The target is an RlpA-like double-psi beta-barrel domain-containing protein from Lactuca, the lettuce genus. The site of interest is made mostly of strands and loops, with a little helix, and it mixes greasy side chains with polar and charged ones.

Target sequence: MTQPTIIVLILFSLLITNAKSRGKNVTPEQHVSKRLLLGLANITQAPMTISSFEKGGDGGAPSACDGKYHSNSEYIVALSTKWYNHGQRCFDYIDIYYHDKSAKAMVIDECGSKDCPDNIVVASKAIWVFLQVPHSEWGETVITWSVPI

Starting binder, an 82-residue minibinder: MSEEELEERLERLAERRMEEHADEVAEIAEEAEEKGYTPVAIIFKNGDDPDEYGLGIAHVKDGRIVGIHTLPASALPLSEIE

This is the structural model for those sequences.
Amino acid sequence: MTQPTIIVLILFSLLITNAKSRGKNVTPEQHVSKRLLLGLANITQAPMTISSFEKGGDGGAPSACDGKYHSNSEYIVALSTKWYNHGQRCFDYIDIYYHDKSAKAMVIDECGSKDCPDNIVVASKAIWVFLQVPHSEWGETVITWSVPI
Amino acid sequence: MSEEELEERLERLAERRMEEHADEVAEIAEEAEEKGYTPVAIIFKNGDDPDEYGLGIAHVKDGRIVGIHTLPASALPLSEIE
């Protein structure tokens, strides 16, 4: 079952405030128009956690999509059961956003145990490193994600 | 409430929240410009909750989102909309 993609209209805008510009020369270029793009976007905020996808790692069983273990150097995720969607997202990609970084990750597994929260993304070490998540947040942080546009 | 009315109310709340956090919005926008990105305010869903939205600043290049910075206290609960 293919989920419909909603086209997001993005109006470019720049918001500049006087609080940051105190002490600068006043010029007409400080006036900036702003626009807020409103649209139904398939972008979701969720917690992201870390787990091993390798044999003997803390993720346990082989990945649900293919019955295999995978290297933690791959850009891969497990999704909570609702988003795993009975395997329909297996081998599809998602985009994960963290501040000014984004990573493309393949869905390879389900986070479906009793201990797995709803609405969660479990990502390999490679994704955490690539997104440059500070070590103070390792284990759990907040990201946004979408299907690729 | 109609979808158009909801969108108008969300827009007004989001504008107010950006003004309340103007220093951070300006910092995020300045960072985008330094990297050659266009900053764009976006309203996104918070999880799958149909009544909860969030506010962020997307960094856009060549029509693609390359990053999303969520604002502090970014939740836009419908109870705060007029």

The site takes in the target's stretch from L36 to P47, residues between L11 and K34, a patch from Y97 to S102, and N119 and T144. Every structure and every effect on binding described here is computed, not measured.

At each step a script mutates the parent sequence, meaning the best design so far. Mutations always refer to the binder. The starting design has no reliable placement on the target, so its contacts are unknown.

Q: What does I43R+I68W do? These isoleucines sit in the binder's first and third strands, with no established target partners.

A: The pair is predicted to be harmful, and the placement stays uncertain. A new charge or a bulky ring could disturb the sheet, but the two effects cannot be separated.

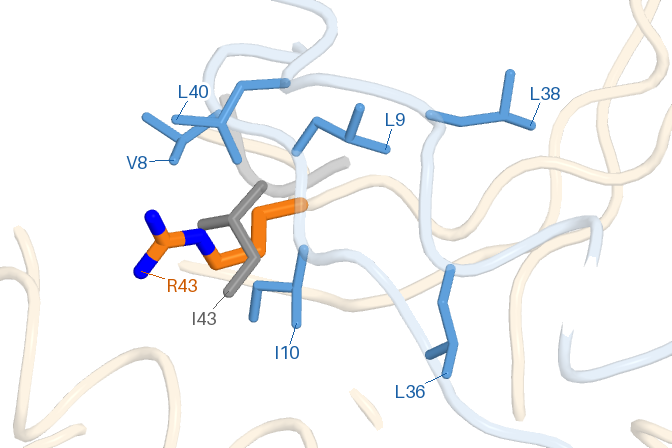
I43R is shown with target L36, L38 and L40, with the old side chain gray, the new one orange and target residues blue. Dashes in these pictures mark polar contacts in a single prediction; the description keeps to bonds found in a majority of the models.

Q: How about I43E+I65M, which replaces isoleucines of unknown contacts in the same two strands?

A: The calculation disfavors it, again without settling on a pose. Both charges have now fared poorly at binder position 43, hinting at a hydrophobic preference, though neither comes alone.

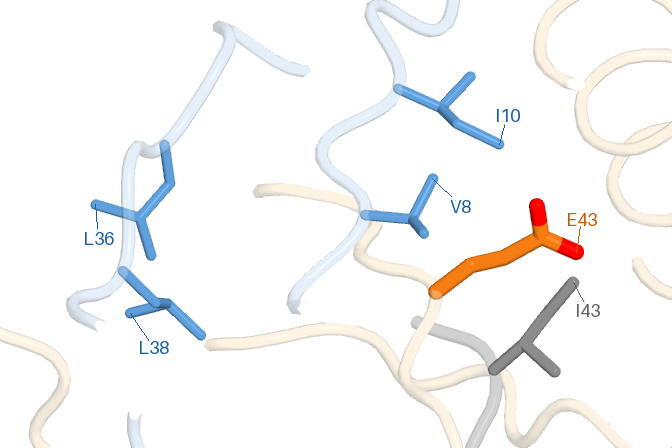
I43E appears with target V8, I10, L36 and L38.

Q: What happens with I42K+G47N, in the first strand and the loop after it, where neither residue has a known partner?

A: This is expected to hurt. No dependable interface emerges to show whether the added charge or the lost glycine is responsible.

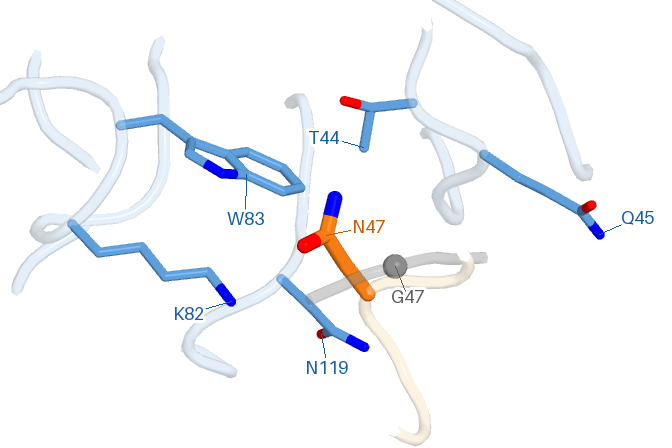
G47N is drawn with target T44, Q45, K82, W83 and N119.

Q: Does E11Q+E27L matter? It removes a negative charge from each of the first two helices, at positions with no defined contacts.

A: It is predicted to be harmless, but brings no gain, so the parent sequence stays. The binder's position remains unresolved.

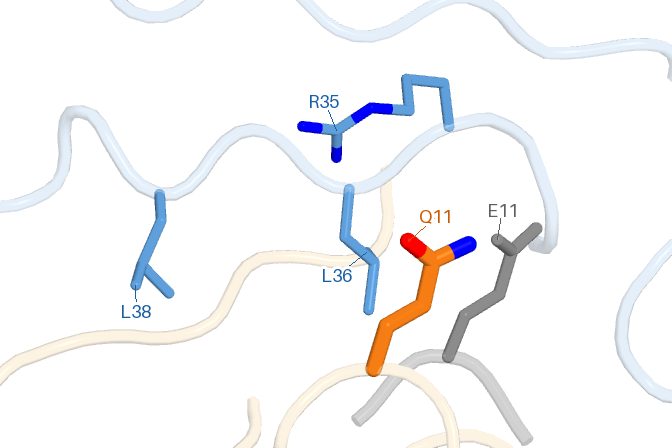
E11Q is shown with target R35, L36 and L38.

Q: What about G54D+V60I, both in the second strand and both without assigned partners?

A: The calculation is indifferent. The new acid and the slightly larger hydrophobe seem tolerated, but the binder still has no clear place to sit.

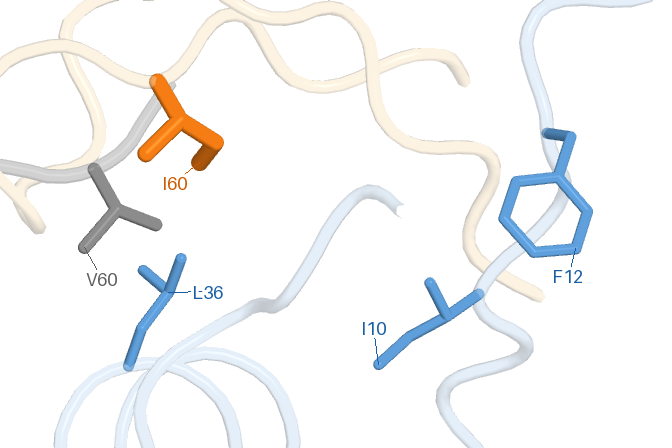
V60I appears with target I10, F12 and L36.

Q: What does H59E do alone? This second-strand histidine has no contact that can be trusted.

A: It is expected to hurt. Here the loss belongs to one mutation, although there is no credible pose to explain it.

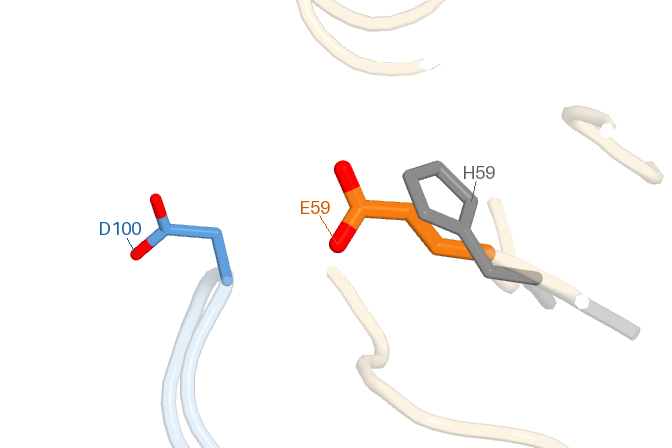
H59E is drawn with target D100.

Q: How does V25I+T70V fare, changing the second helix and third strand at positions with no known partners?

A: It is predicted to be neutral and is not kept. Binder I25 grazes target I16, while binder V70 brushes target Q45 and T144. Such glancing contacts are probably too slight to matter.

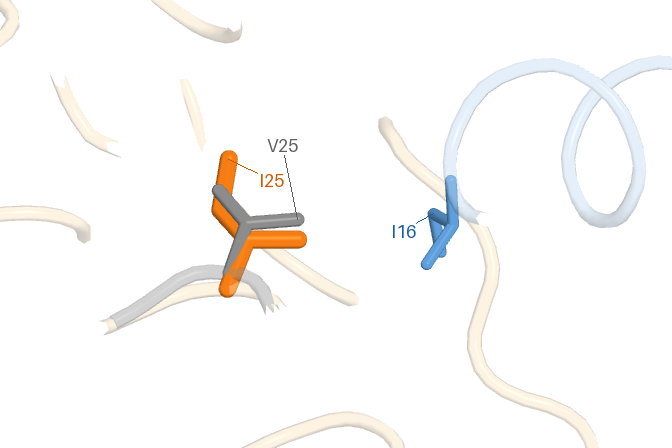
V25I is shown with target I16, with the old binder laid onto the new pose.

Q: What does G47N do by itself, at a loop glycine whose contacts are still undefined?

A: The calculation disfavors it, so the earlier loss with I42K+G47N need not have come from the lysine. The pose remains uncertain, but the loop may need a backbone shape that glycine adopts most easily.

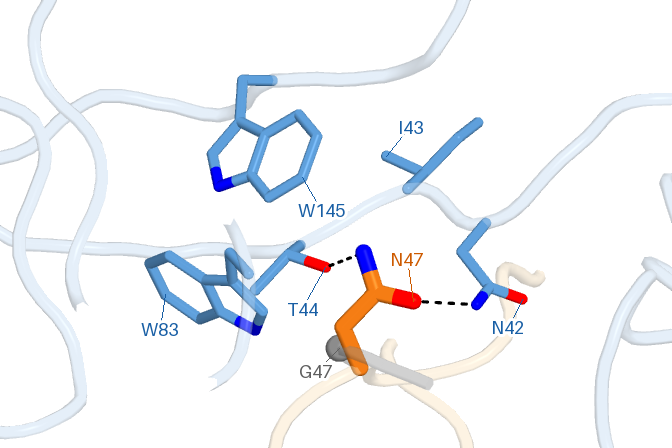
G47N appears with target N42, I43, T44, W83 and W145, with the old binder overlaid on the new pose.

Q: And G67W, which swaps a third-strand glycine with no established partner for the largest side chain?

A: This mutation is predicted to be harmful. Crowding is a plausible cause, but no reliable contacts confirm it.

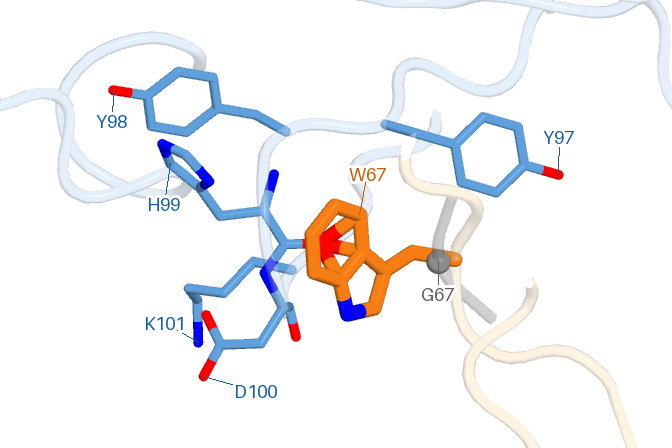
G67W is drawn with the target stretch from Y97 to K101.

Q: What comes of A22G+V40E, in the second helix and first strand, where the old contacts are unknown?

A: Little change is expected, and the parent sequence stands. Glycine often weakens helices and glutamate suits strands less than valine, but a design with no settled interface may have little to lose.

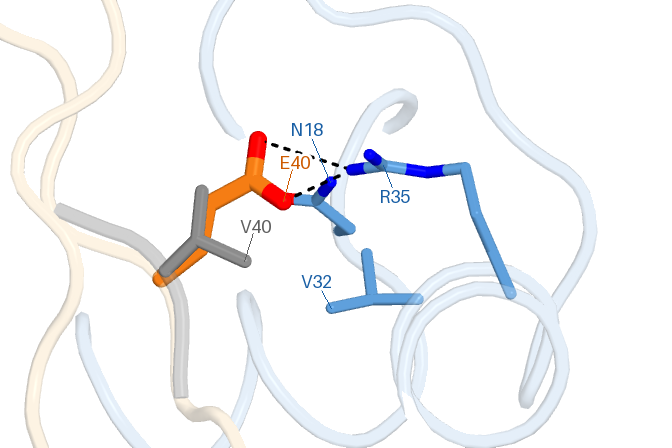
V40E is shown with target N18, V32 and R35, with the old binder superimposed on the new pose.

Q: How does I43H+T70D do, at first- and third-strand positions that lack firm contacts in the parent sequence?

A: It is disfavored by the calculation and yields no clear pose. This fits a preference for isoleucine at binder position 43, though the aspartate could also be responsible.

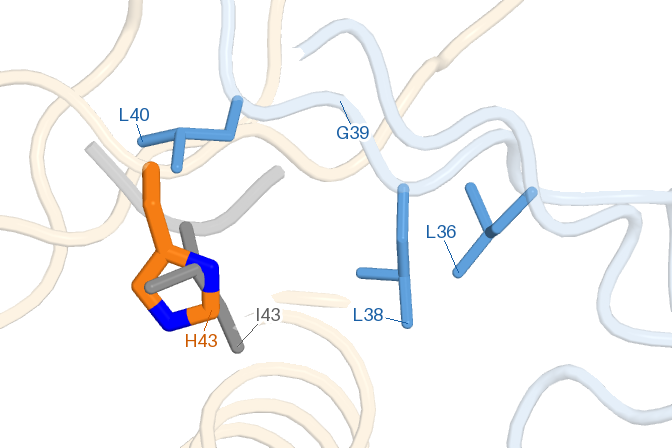
I43H appears with target L36, L38, G39 and L40.

Q: What about E7R+V25Y, which alters residues of unknown contacts in the first and second helices?

A: The pair is expected to hurt. With the placement still in doubt, neither the charge reversal nor the larger ring can be singled out.

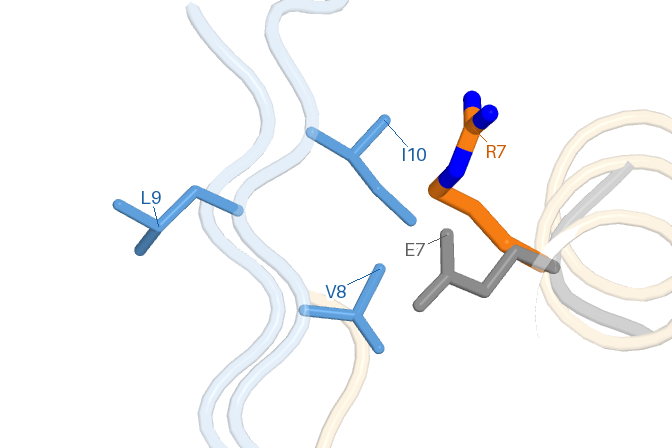
E7R is drawn with target V8, L9 and I10, with the old binder laid onto the new pose.

Q: What does I43V+G47D do? It trims the first-strand isoleucine and makes the loop glycine an acid, both still without defined partners.

A: It is predicted to be harmful, and no dependable contacts say why. Since G47N is disfavored alone, losing the glycine is a reasonable suspect.

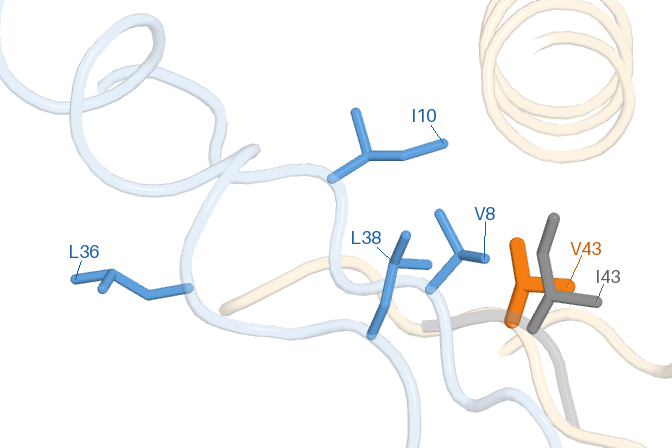
I43V is shown with target V8, I10, L36 and L38.

Q: Does V25F+A26T change anything? These neighbors in the second helix have no assigned target contacts.

A: The calculation rates it about level with the parent sequence, which stays, and the pose is unresolved. Binder position 25 apparently can hold a ring, so bulk alone is unlikely to explain the result for E7R+V25Y.

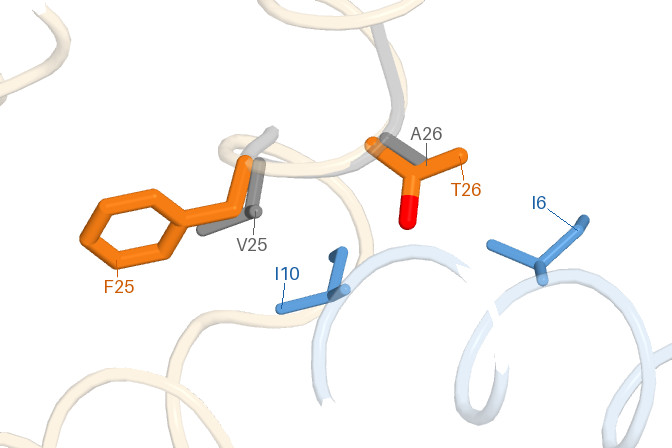
V25F+A26T appears with target I6 and I10, with the old binder overlaid on the new pose.

Q: What happens with I68V+H69M, at adjacent third-strand residues with no established partners?

A: The pair is expected to help greatly, and it becomes the new parent sequence. The binder now has a defined pose. Its V68 rests against target Y97 and makes a backbone-to-backbone hydrogen bond with target H99, while its M69 lies against target H99 and D100.

The smaller valine may let the two backbones approach, which would also fit the poor showing of the pair containing I68W. Flexible methionine may mold itself to the target loop better than a histidine ring does. The mutations arrive together, so neither gets sole credit.

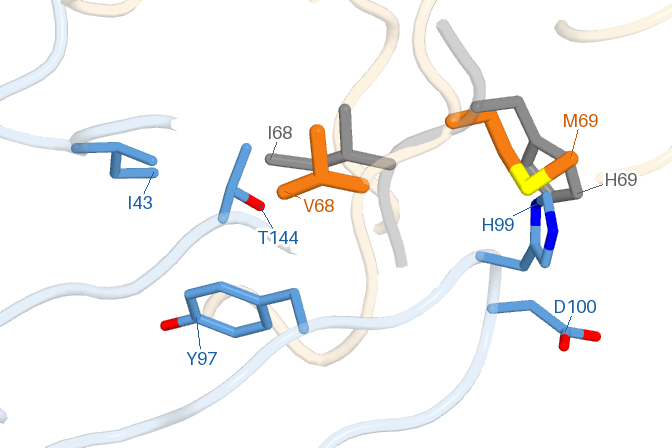
I68V+H69M is drawn with target I43, Y97, H99, D100 and T144.

Q: What does D48L do? In the parent sequence, this loop aspartate hydrogen bonds to target N119.

A: The calculation favors it, and it is carried forward. Binder L48 gives up the hydrogen bond and nestles against target P47. Covering a proline ring may be worth more than a polar bond that competes with water.

The pose also shifts, so the gain may not be purely local. Binder A41 gains contact with target L37 and a backbone hydrogen bond with target L38. Binder E11, A14 and M18 come away from target L38, and E11 meets target G39 instead.

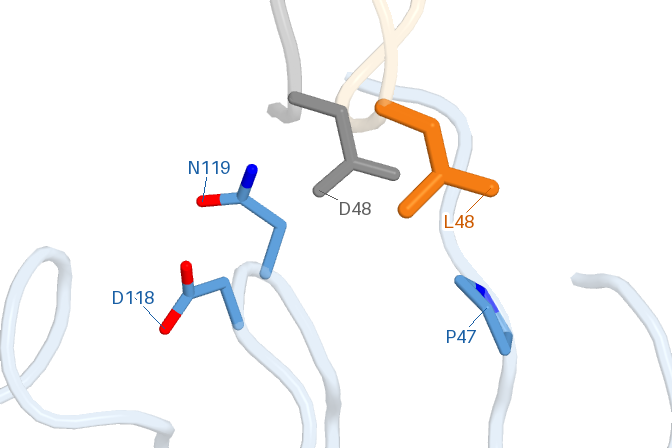
D48L is shown with target P47, D118 and N119.

Q: How does I43V+K45G fare in the first strand? Binder I43 sits against target L37, G39 and L40 and pairs its backbone with target G39 and A41. Binder K45 hydrogen bonds to target N42, leans on T44, and pairs its backbone with target I43 and Q45.

A: It is predicted to be very harmful and is dropped. Binder V43 only skims target G39 and L40, and its backbone bonds are gone. Binder G45 keeps the backbone pairing but loses target N42 and T44. As the pose moves, binder E7, E11 and A41 lose their packing against target L40, G39 and L37, respectively. The paired strand probably needs side chains to brace it, though the two mutations' shares are unknown.

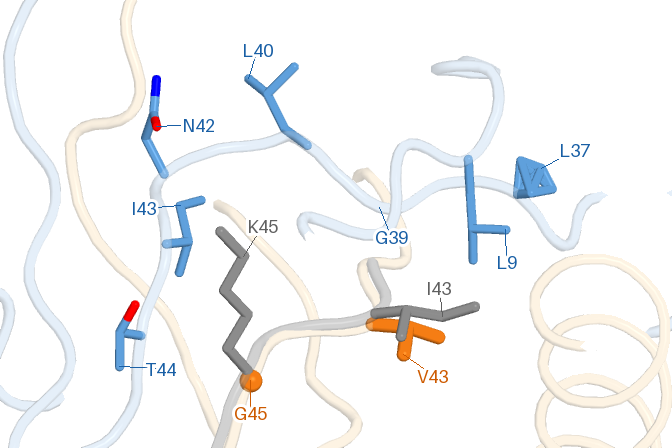
I43V+K45G appears with target L37, G39, L40, N42, I43 and T44.

Q: What does I43V+G47D do on the current parent sequence? Binder I43 has the contacts just described, and binder G47 uses its backbone to hydrogen bond with target Q45 and N119.

A: The calculation strongly disfavors it, so the parent sequence stays. Binder V43 keeps its backbone bonds and touches target L38 and L40. Binder D47 keeps its own as well, adding contact with target T44 and W83 and a salt bridge to target K82. In the shifted pose, binder E11 trades target G39 for L38, and binder L48 reaches target Q45. Binder A41 loses its packing with target L37 and its bond to L38.

These contacts do not readily explain so large a loss. Strain from replacing glycine, or a poorer fit of valine, may outweigh the added interactions.

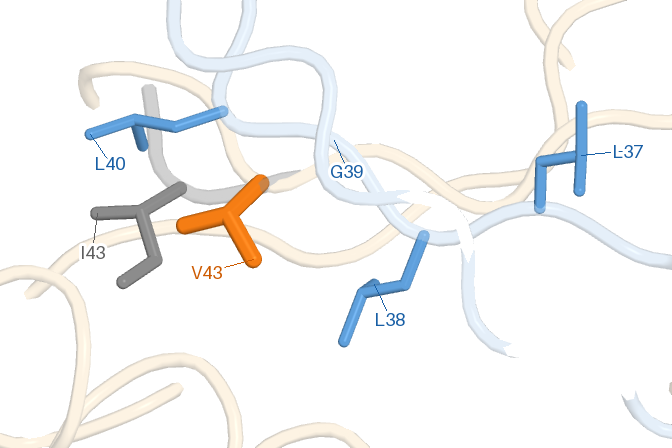
I43V is drawn with target L37, L38, G39 and L40.

Q: What about E3F+R12E? Both residues lie in the first helix, and neither keeps a lasting contact with the target.

A: The pair is predicted to be helpful and joins the parent sequence. Binder F3 finds no consistent partner, and binder E12 only brushes target R22. The pose shifts, however: binder E11 forms a salt bridge with target R22, binder E15 settles against the same arginine, and binder A14 returns to target L38. Binder E11 leaves target G39, and binder A41 gives up its packing with target L37 and its backbone bond to L38.

Reversing the charge at binder position 12 may make the helix a better neighbor for target R22, but a contribution from E3F cannot be excluded.

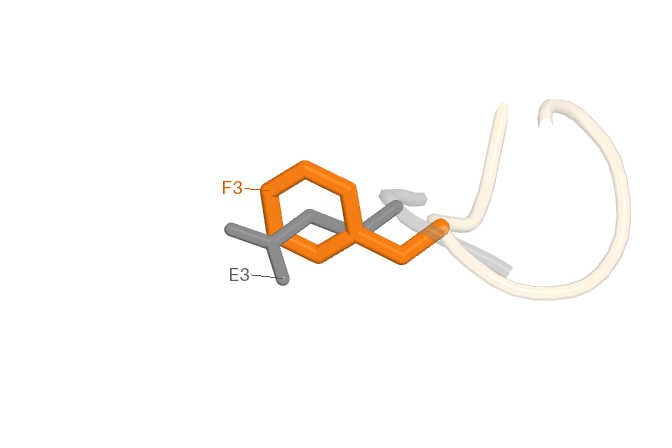
E3F is shown with no target residue near enough to be drawn.

The best design overall carries E3F+R12E+D48L+I68V+H69M. The calculation favors it far above the start, and its interface is predicted with confidence.

Final sequence: MSFEELEERLEELAERRMEEHADEVAEIAEEAEEKGYTPVAIIFKNGLDPDEYGLGIAHVKDGRIVGVMTLPASALPLSEIE

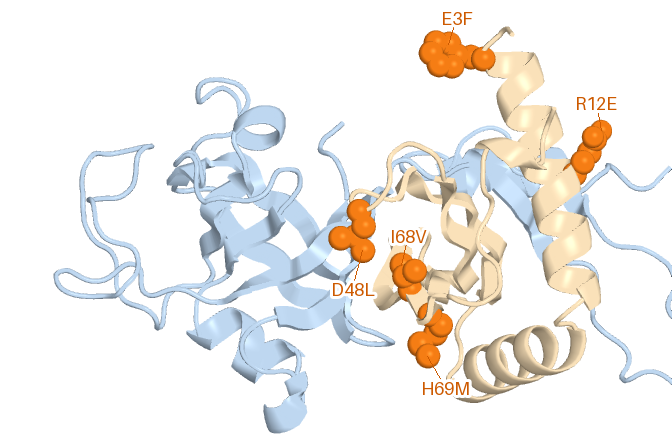
The whole final complex is shown with the target pale blue, the binder pale orange and side chains that differ from the start as orange spheres.

Against this target, the predictions favor a binder strand that pairs with the target backbone from L37 to Q45, through binder A41, I43, K45 and the loop residue G47. Hydrophobic side chains flank that pairing. Binder V40 meets target F12 and L37, binder I42 meets target I16 and A41, binder I43 covers target L38 and L40, and binder F44 lies against target I43, Q45 and T144. The long, polar K45 of the binder reaches target N42 and T44, and leucine is preferred to aspartate at binder position 48, beside target P47.

They also favor a second foothold along target Y97 to S102, with binder I65, a compact V68 and a flexible M69 supplying nonpolar contacts. The first helix suits an acidic face, with binder E11 and E15 turned toward the target's basic K20, R22 and K24, while binder A14 and M18 cover target L38.

The clearest things to avoid are G47N, H59E and G67W, each disfavored alone in the starting design. Every pair that replaces binder I43 is disfavored too, even with valine, as are those that replace G47 or strip K45 of its side chain. The predictions thus favor keeping isoleucine, lysine and glycine at binder positions 43, 45 and 47, even where a substitute appears to offer extra contacts.